# A minibinder against a Chloroflexota peroxiredoxin

The target was a peroxiredoxin from Chloroflexota, a member of a family of peroxide-reducing enzymes. The site comprised a helix and several neighboring loops.

Target sequence: MEIGSPAFDFEIPDQHGHIHKLSDYAGKANVLLSFHVYSFTGGCTNQMIGFRAAYPEFKELNTKVLGISCDAQPTQAAYSTSLGNLPYPVLSDFHPKGQVSKEYDIYNEERGASNRGIFIMDINGIIQYIEIYPRAEDISIDHLLQVIKNLS

Starting binder, 80 residues: QVYVLRDPTARMEGPDTLVLTDENGNEYRFLLSDISHDEEPVEIPGYEGHPAFEVKNYYVLQRYDEEEGKYVLNLFERDQ

The binder's strands initially lay against the target helix running from Q73 to S82 and reached toward target D71, F94 and H95. Its loops met target Y38, F40, G42 and R111. Nothing was tested at the bench; all structures and binding outcomes were computed. Each candidate was compared with the working design, the best so far. Mutations always refer to the binder.

## The strands facing the helix

Taken together, A10->R/D38->A/E39->Y/Y64->P appeared to disfavor predicted binding strongly. Binder A10 had rested on target A78 and T81, and binder Y64 on target H95, while D38 and E39 were peripheral. No reliable complex emerged. Arginine may have crowded the helix, or proline disrupted its strand, but the effects could not be separated.

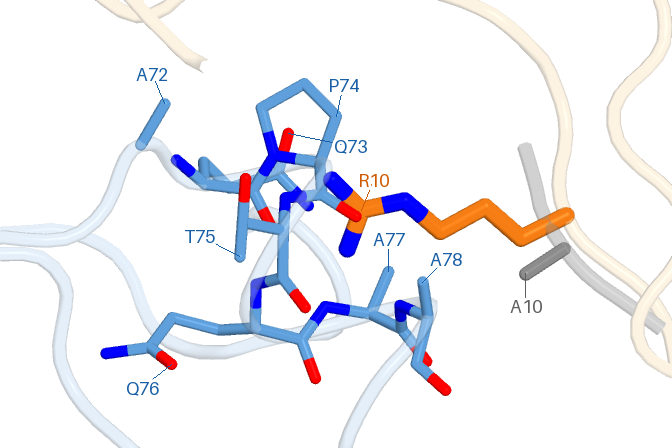
A10->R laid onto the earlier pose near target P74, A77 and A78, with the old side chain gray, the new one orange and target residues blue. Each close-up shows one of several predicted models, with close polar atoms joined by dashes; the text goes by what most predictions agree on, which may be fewer bonds.

The next change was R11->K/L18->Y/I35->E/Y64->R, and the modelled outcome was a steep decline. Binder R11 had only grazed the target, but L18 had covered target A78 and T81, and I35 had met target F40. The binder could no longer be placed confidently. Putting charges at 35 and 64 and a bulky ring at 18 may have spoiled this packing.

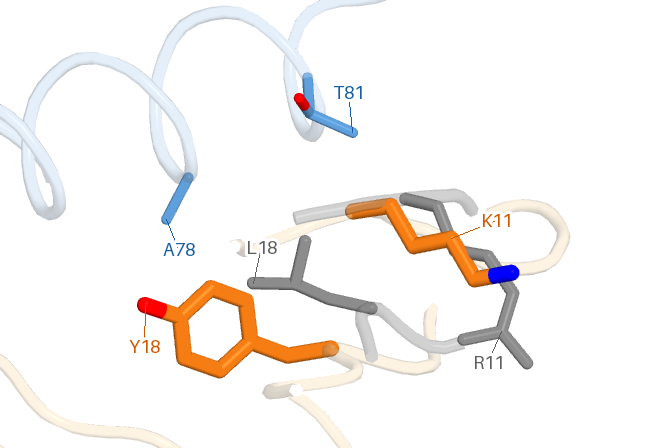
L18->Y and R11->K laid onto the earlier pose, with target A78 and T81.

For A10->L, the computed call was that binding fell sharply. Leucine still reached target A78, but met A77 in place of T81. This suggested that the strand sat too close to the helix to accommodate a larger side chain well.

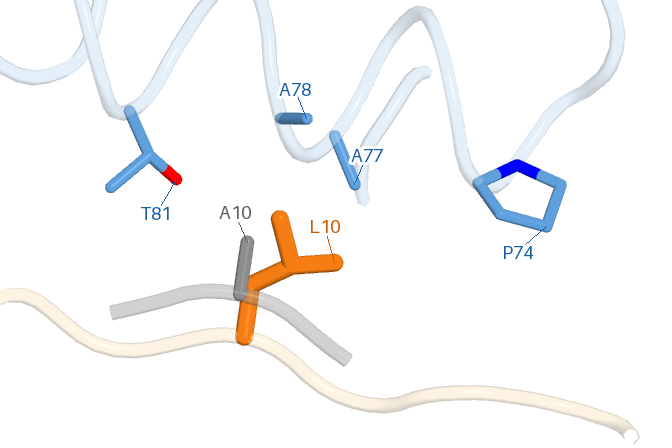
A10->L with target P74, A77, A78 and T81.

The predicted outcome for R11->I/L18->P/E40->N/Y64->V, against the working design, was a large loss. No dependable pose remained. Asparagine lacked the charge behind binder E40's salt bridge to target R111, and valine had less reach than the tyrosine that met target H95. Proline at 18 also removed a strand's backbone hydrogen-bond donor. Any of these could have contributed.

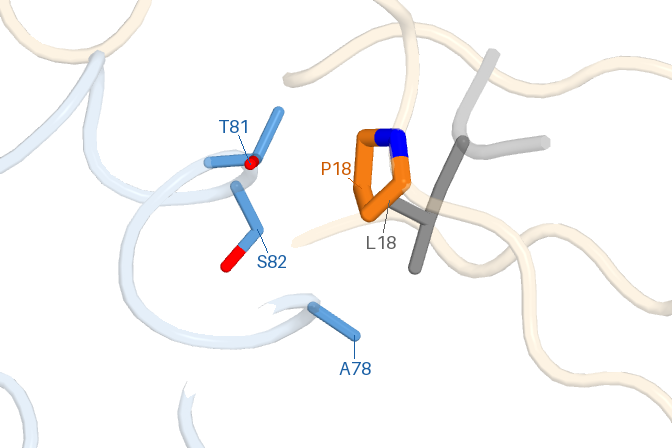
L18->P with target A78, T81 and S82.

## The binder loops and their surroundings

On its own, L32->E appeared to weaken predicted binding. Leucine had packed against target S82, which glutamate hardly reached. Binder E40 also lost its salt bridge to target R111, and binder F53 its contact with target T75. A nonpolar side chain here may have helped seat the wider interface.

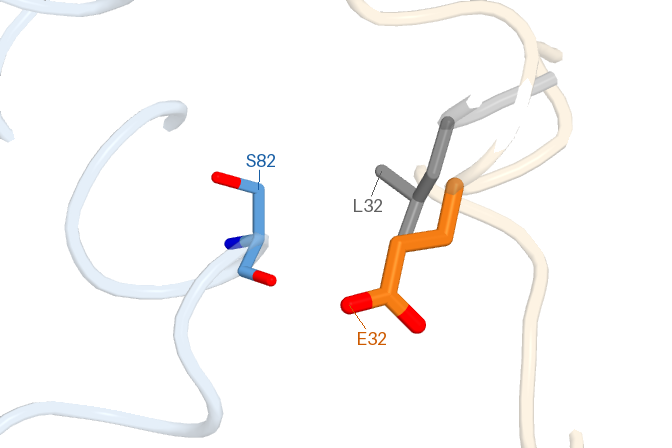
L32->E beside target S82.

H37->R was introduced, and modelled binding improved. Histidine had packed on target F40 and shared a backbone hydrogen bond with G42. Arginine instead lay along target Y38, F40 and T41, hydrogen-bonded to the S39 backbone and formed a salt bridge with D71. Its length and positive tip seemed to suit an aromatic loop with an acid nearby.

Binder E39 also gained packing on target T41, a backbone hydrogen bond to R111 and a salt bridge to R116, while binder P41 and P51 left target Y38. This candidate became the working design.

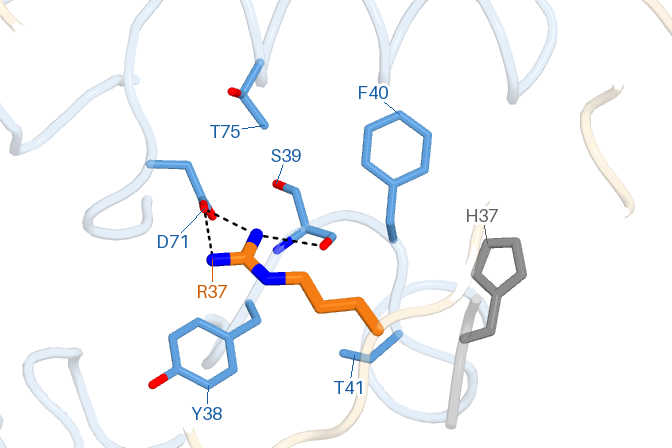
H37->R with target Y38, S39, F40, T41 and D71, the old binder laid onto the new pose.

The call for P41->M was that predicted binding dropped steeply. Binder P41 had by then come to rest against target R111, and the methionine variant had no convincing placement. Proline's rigidity may have shaped the loop carrying binder R37 and E40.

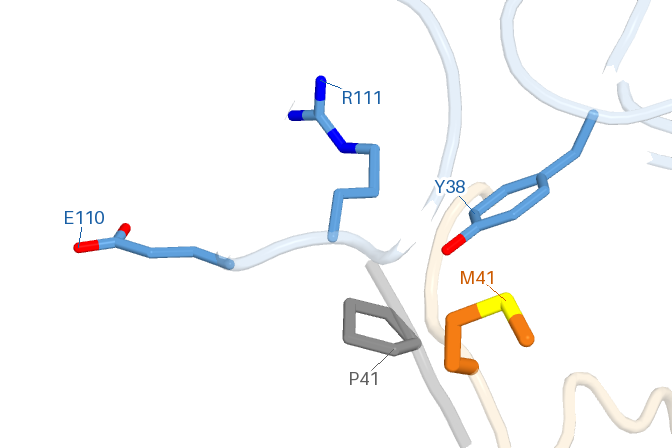
P41->M laid onto the earlier pose, with target Y38, E110 and R111.

Relative to the working design, P8->L/A10->V/L20->R/R37->Q gave a large computed loss. The complex was too uncertain to assign new contacts. Binder P8 had met target P74, A10 had sat against the helix, and L20 had skimmed target A78; all grew larger. Glutamine at 37 could not keep the salt bridge to target D71, although its share of the loss was unknown.

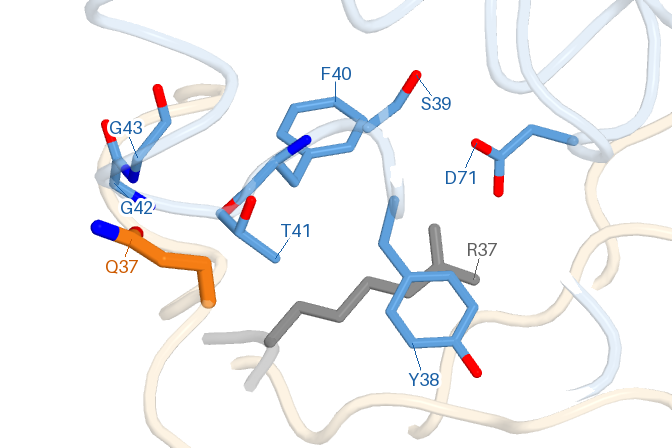
R37->Q laid onto the earlier pose, with target Y38, S39, F40, T41 and D71.

## The sheet and its edges

As a group, L18->Y/L20->T/D38->A/R63->V appeared strongly unfavorable for predicted binding. No trustworthy pose was found. Binder L20, D38 and R63 had made only glancing contacts, whereas L18 had packed on target A78 and T81. Tyrosine at 18 was therefore a plausible culprit, but was never tried alone.

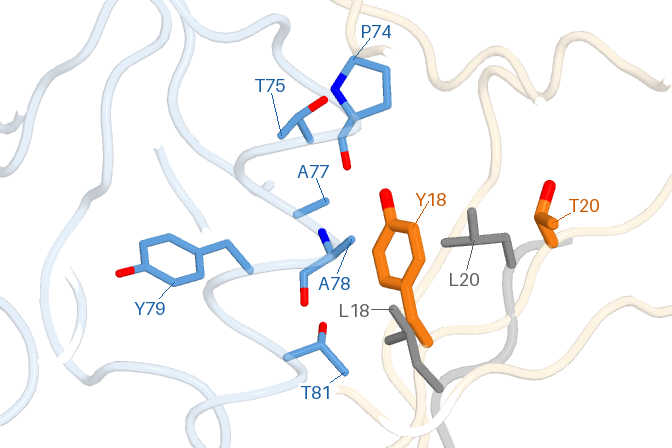
L18->Y and L20->T laid onto the earlier pose, with target A77, A78 and T81.

F53->E was made next, and expected binding declined severely. The phenylalanine had packed against target F40 and T75; with glutamate, the binder found no well-defined position. A carboxylate was probably a poor substitute for a ring against this largely nonpolar surface.

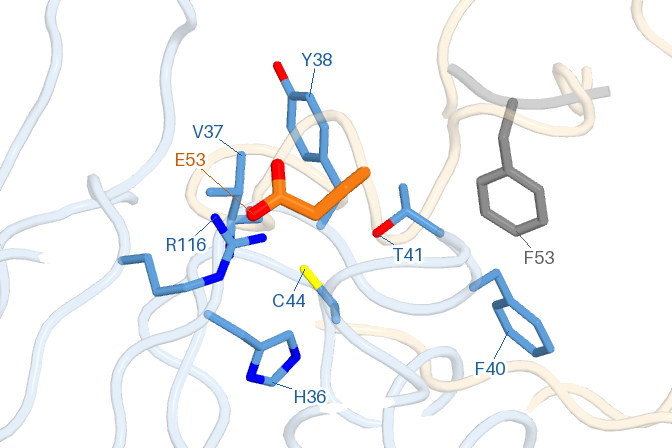
F53->E laid onto the earlier pose, with target Y38, F40 and T41.

For A10->Q/D38->Y/G49->K/R63->Y, modelled binding was far down. Glutamine at 10 kept target A78 and T81 and added A77. The new tyrosines only brushed target Y38 and F94, and lysine lost glycine's faint contact with target K97. Binder L18 gained target F40, but binder E39 lost its salt bridge to target R116. Crowding at 10 would fit the earlier leucine result, though these contacts did not settle the cause.

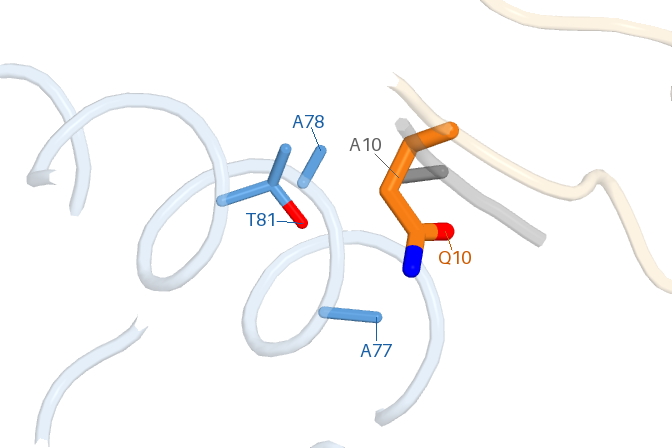
A10->Q with target A77, A78 and T81.

Against the working design, Q62->L brought a heavy predicted loss. Binder Q62 had hydrogen-bonded to target D71, T75 and the A72 backbone while also packing against F94. The leucine variant yielded no credible complex. Its side chain offered similar bulk but no hydrogen bonds, suggesting that this spot needed a polar partner.

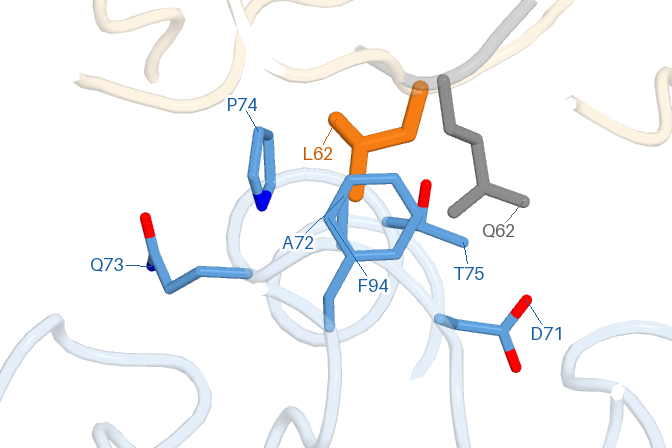
Q62->L laid onto the earlier pose, with target D71, A72, T75 and F94.

## The outer strands and the helix end

By itself, V2->T appeared to favor predicted binding. Neither residue made a lasting target contact, so the interface did not explain the gain. Threonine kept valine's strand-friendly branching while adding polarity, which may have suited the fold. The mutation was carried forward.

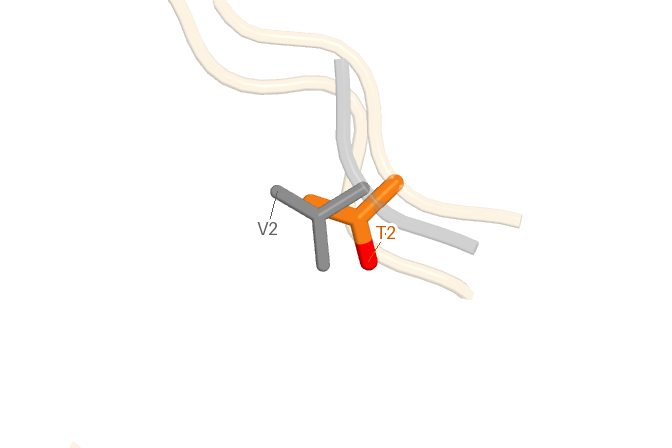
V2->T, with no target residue close enough to be drawn.

The binder then received M12->V/Y28->F/N74->D/F76->R, and computed binding improved. Valine kept methionine's packing on target T81, and its backbone now hydrogen-bonded to that residue. Binder A10 gained target A77, while A10 and L18 both lost T81. Positions 28, 74 and 76 stayed off the interface. The shorter side chain at 12 may have let the strand approach the helix, but credit belonged to the set, which entered the working design whole.

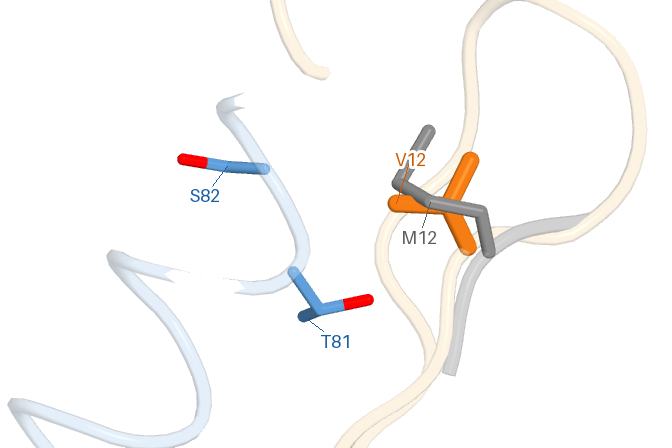
M12->V with target T81 and S82.

## The aromatic contacts

The call for F53->N was a sharp fall in predicted binding. The ring had still been packing against target F40, and no secure pose survived its replacement. Since neutral asparagine also fared badly, the earlier glutamate result probably reflected lost hydrophobic packing more than charge alone.

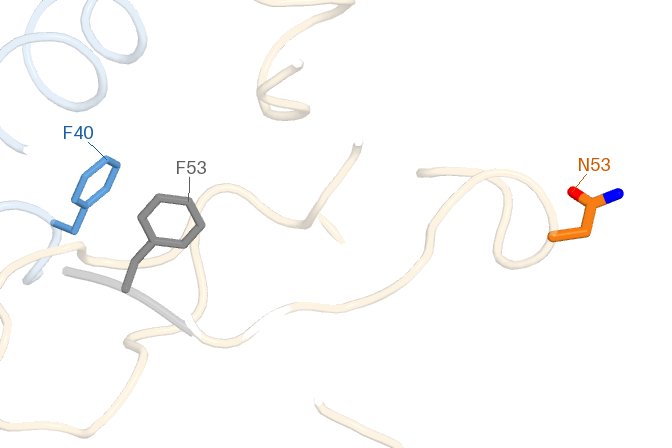
F53->N laid onto the earlier pose, with target F40.

Compared with the working design, V12->W/E40->Q/Y71->H/L73->M gave a large modelled loss. Tryptophan met target S82, giving up the packing and backbone hydrogen bond at T81. Glutamine lost the salt bridge to target R111. Histidine at 71 kept target A72, Q73 and F94 and gained P13 and a hydrogen bond to the Q73 backbone, but released P74 and H95. Methionine kept target P74 and added T75.

Nearby, binder A10 traded target A77 and A78 for T81, and binder L20 met A78. Binder E39 exchanged packing on target T41 for a backbone hydrogen bond to Y38. The new contacts apparently did not make up for those surrendered.

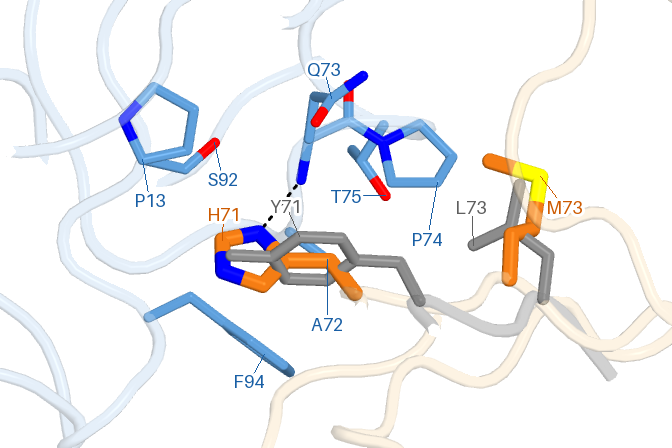
Y71->H and L73->M with target P13, A72, Q73, P74, T75 and F94.

Taken alone, Y64->R appeared to disfavor predicted binding markedly. Arginine still packed on target H95, but binder L18, R37 and E39 lost their packing on target A78, F40 and T41, respectively. The tyrosine ring may have steadied the binder's overall orientation, an idea consistent with the losses in candidates carrying proline, valine or arginine there.

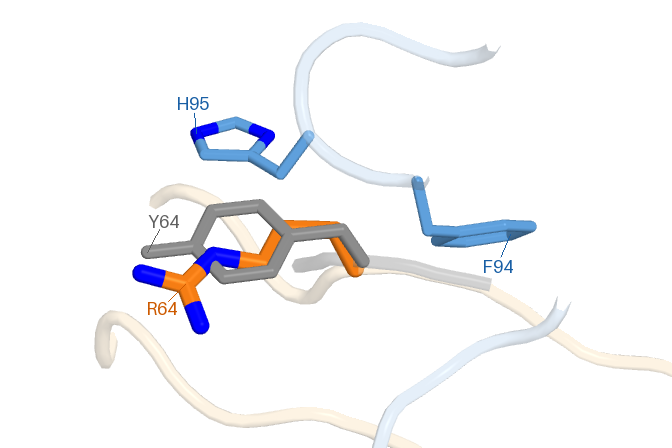
Y64->R with target F94 and H95.

## The interface as a whole

The best design carried V2->T/M12->V/Y28->F/H37->R/N74->D/F76->R. It was predicted to bind far better than the start, with a confidently modelled interface.

Final sequence: QTYVLRDPTARVEGPDTLVLTDENGNEFRFLLSDISRDEEPVEIPGYEGHPAFEVKNYYVLQRYDEEEGKYVLDLRERDQ

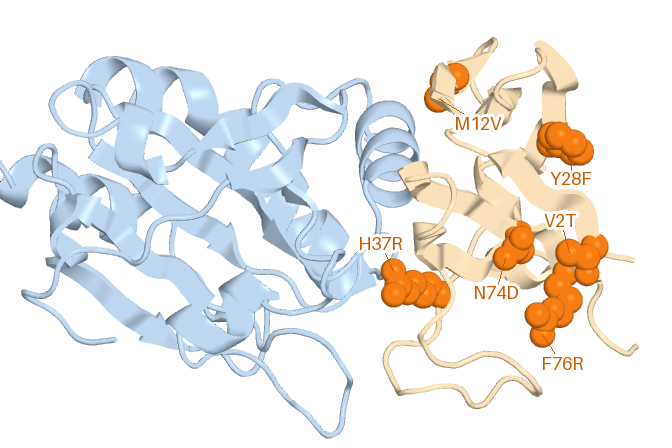
The final complex, with the target pale blue, the binder pale orange and side chains differing from the start as orange spheres.

The predictions favored polar partners around target D71: binder R37 for a salt bridge and packing along the Y38–T41 loop, and binder Q62 for hydrogen bonds to D71, A72 and T75. They favored aromatic rings at binder 53 against target F40 and at 64 against H95, proline at 41 beside target R111, and leucine at 32 against S82. Along the helix, they preferred a small alanine at binder 10.

Support was less direct for binder V12 and L18 on the helix, I35 on target F40, E40 paired with target R111, and Y71 spanning target A72–P74, F94 and H95, since these positions changed only in groups. The changes to avoid, by these predictions, were added bulk at 10, an acid at 32, a polar residue at 53, a nonpolar one at 62, and loss of the proline at 41 or the ring at 64.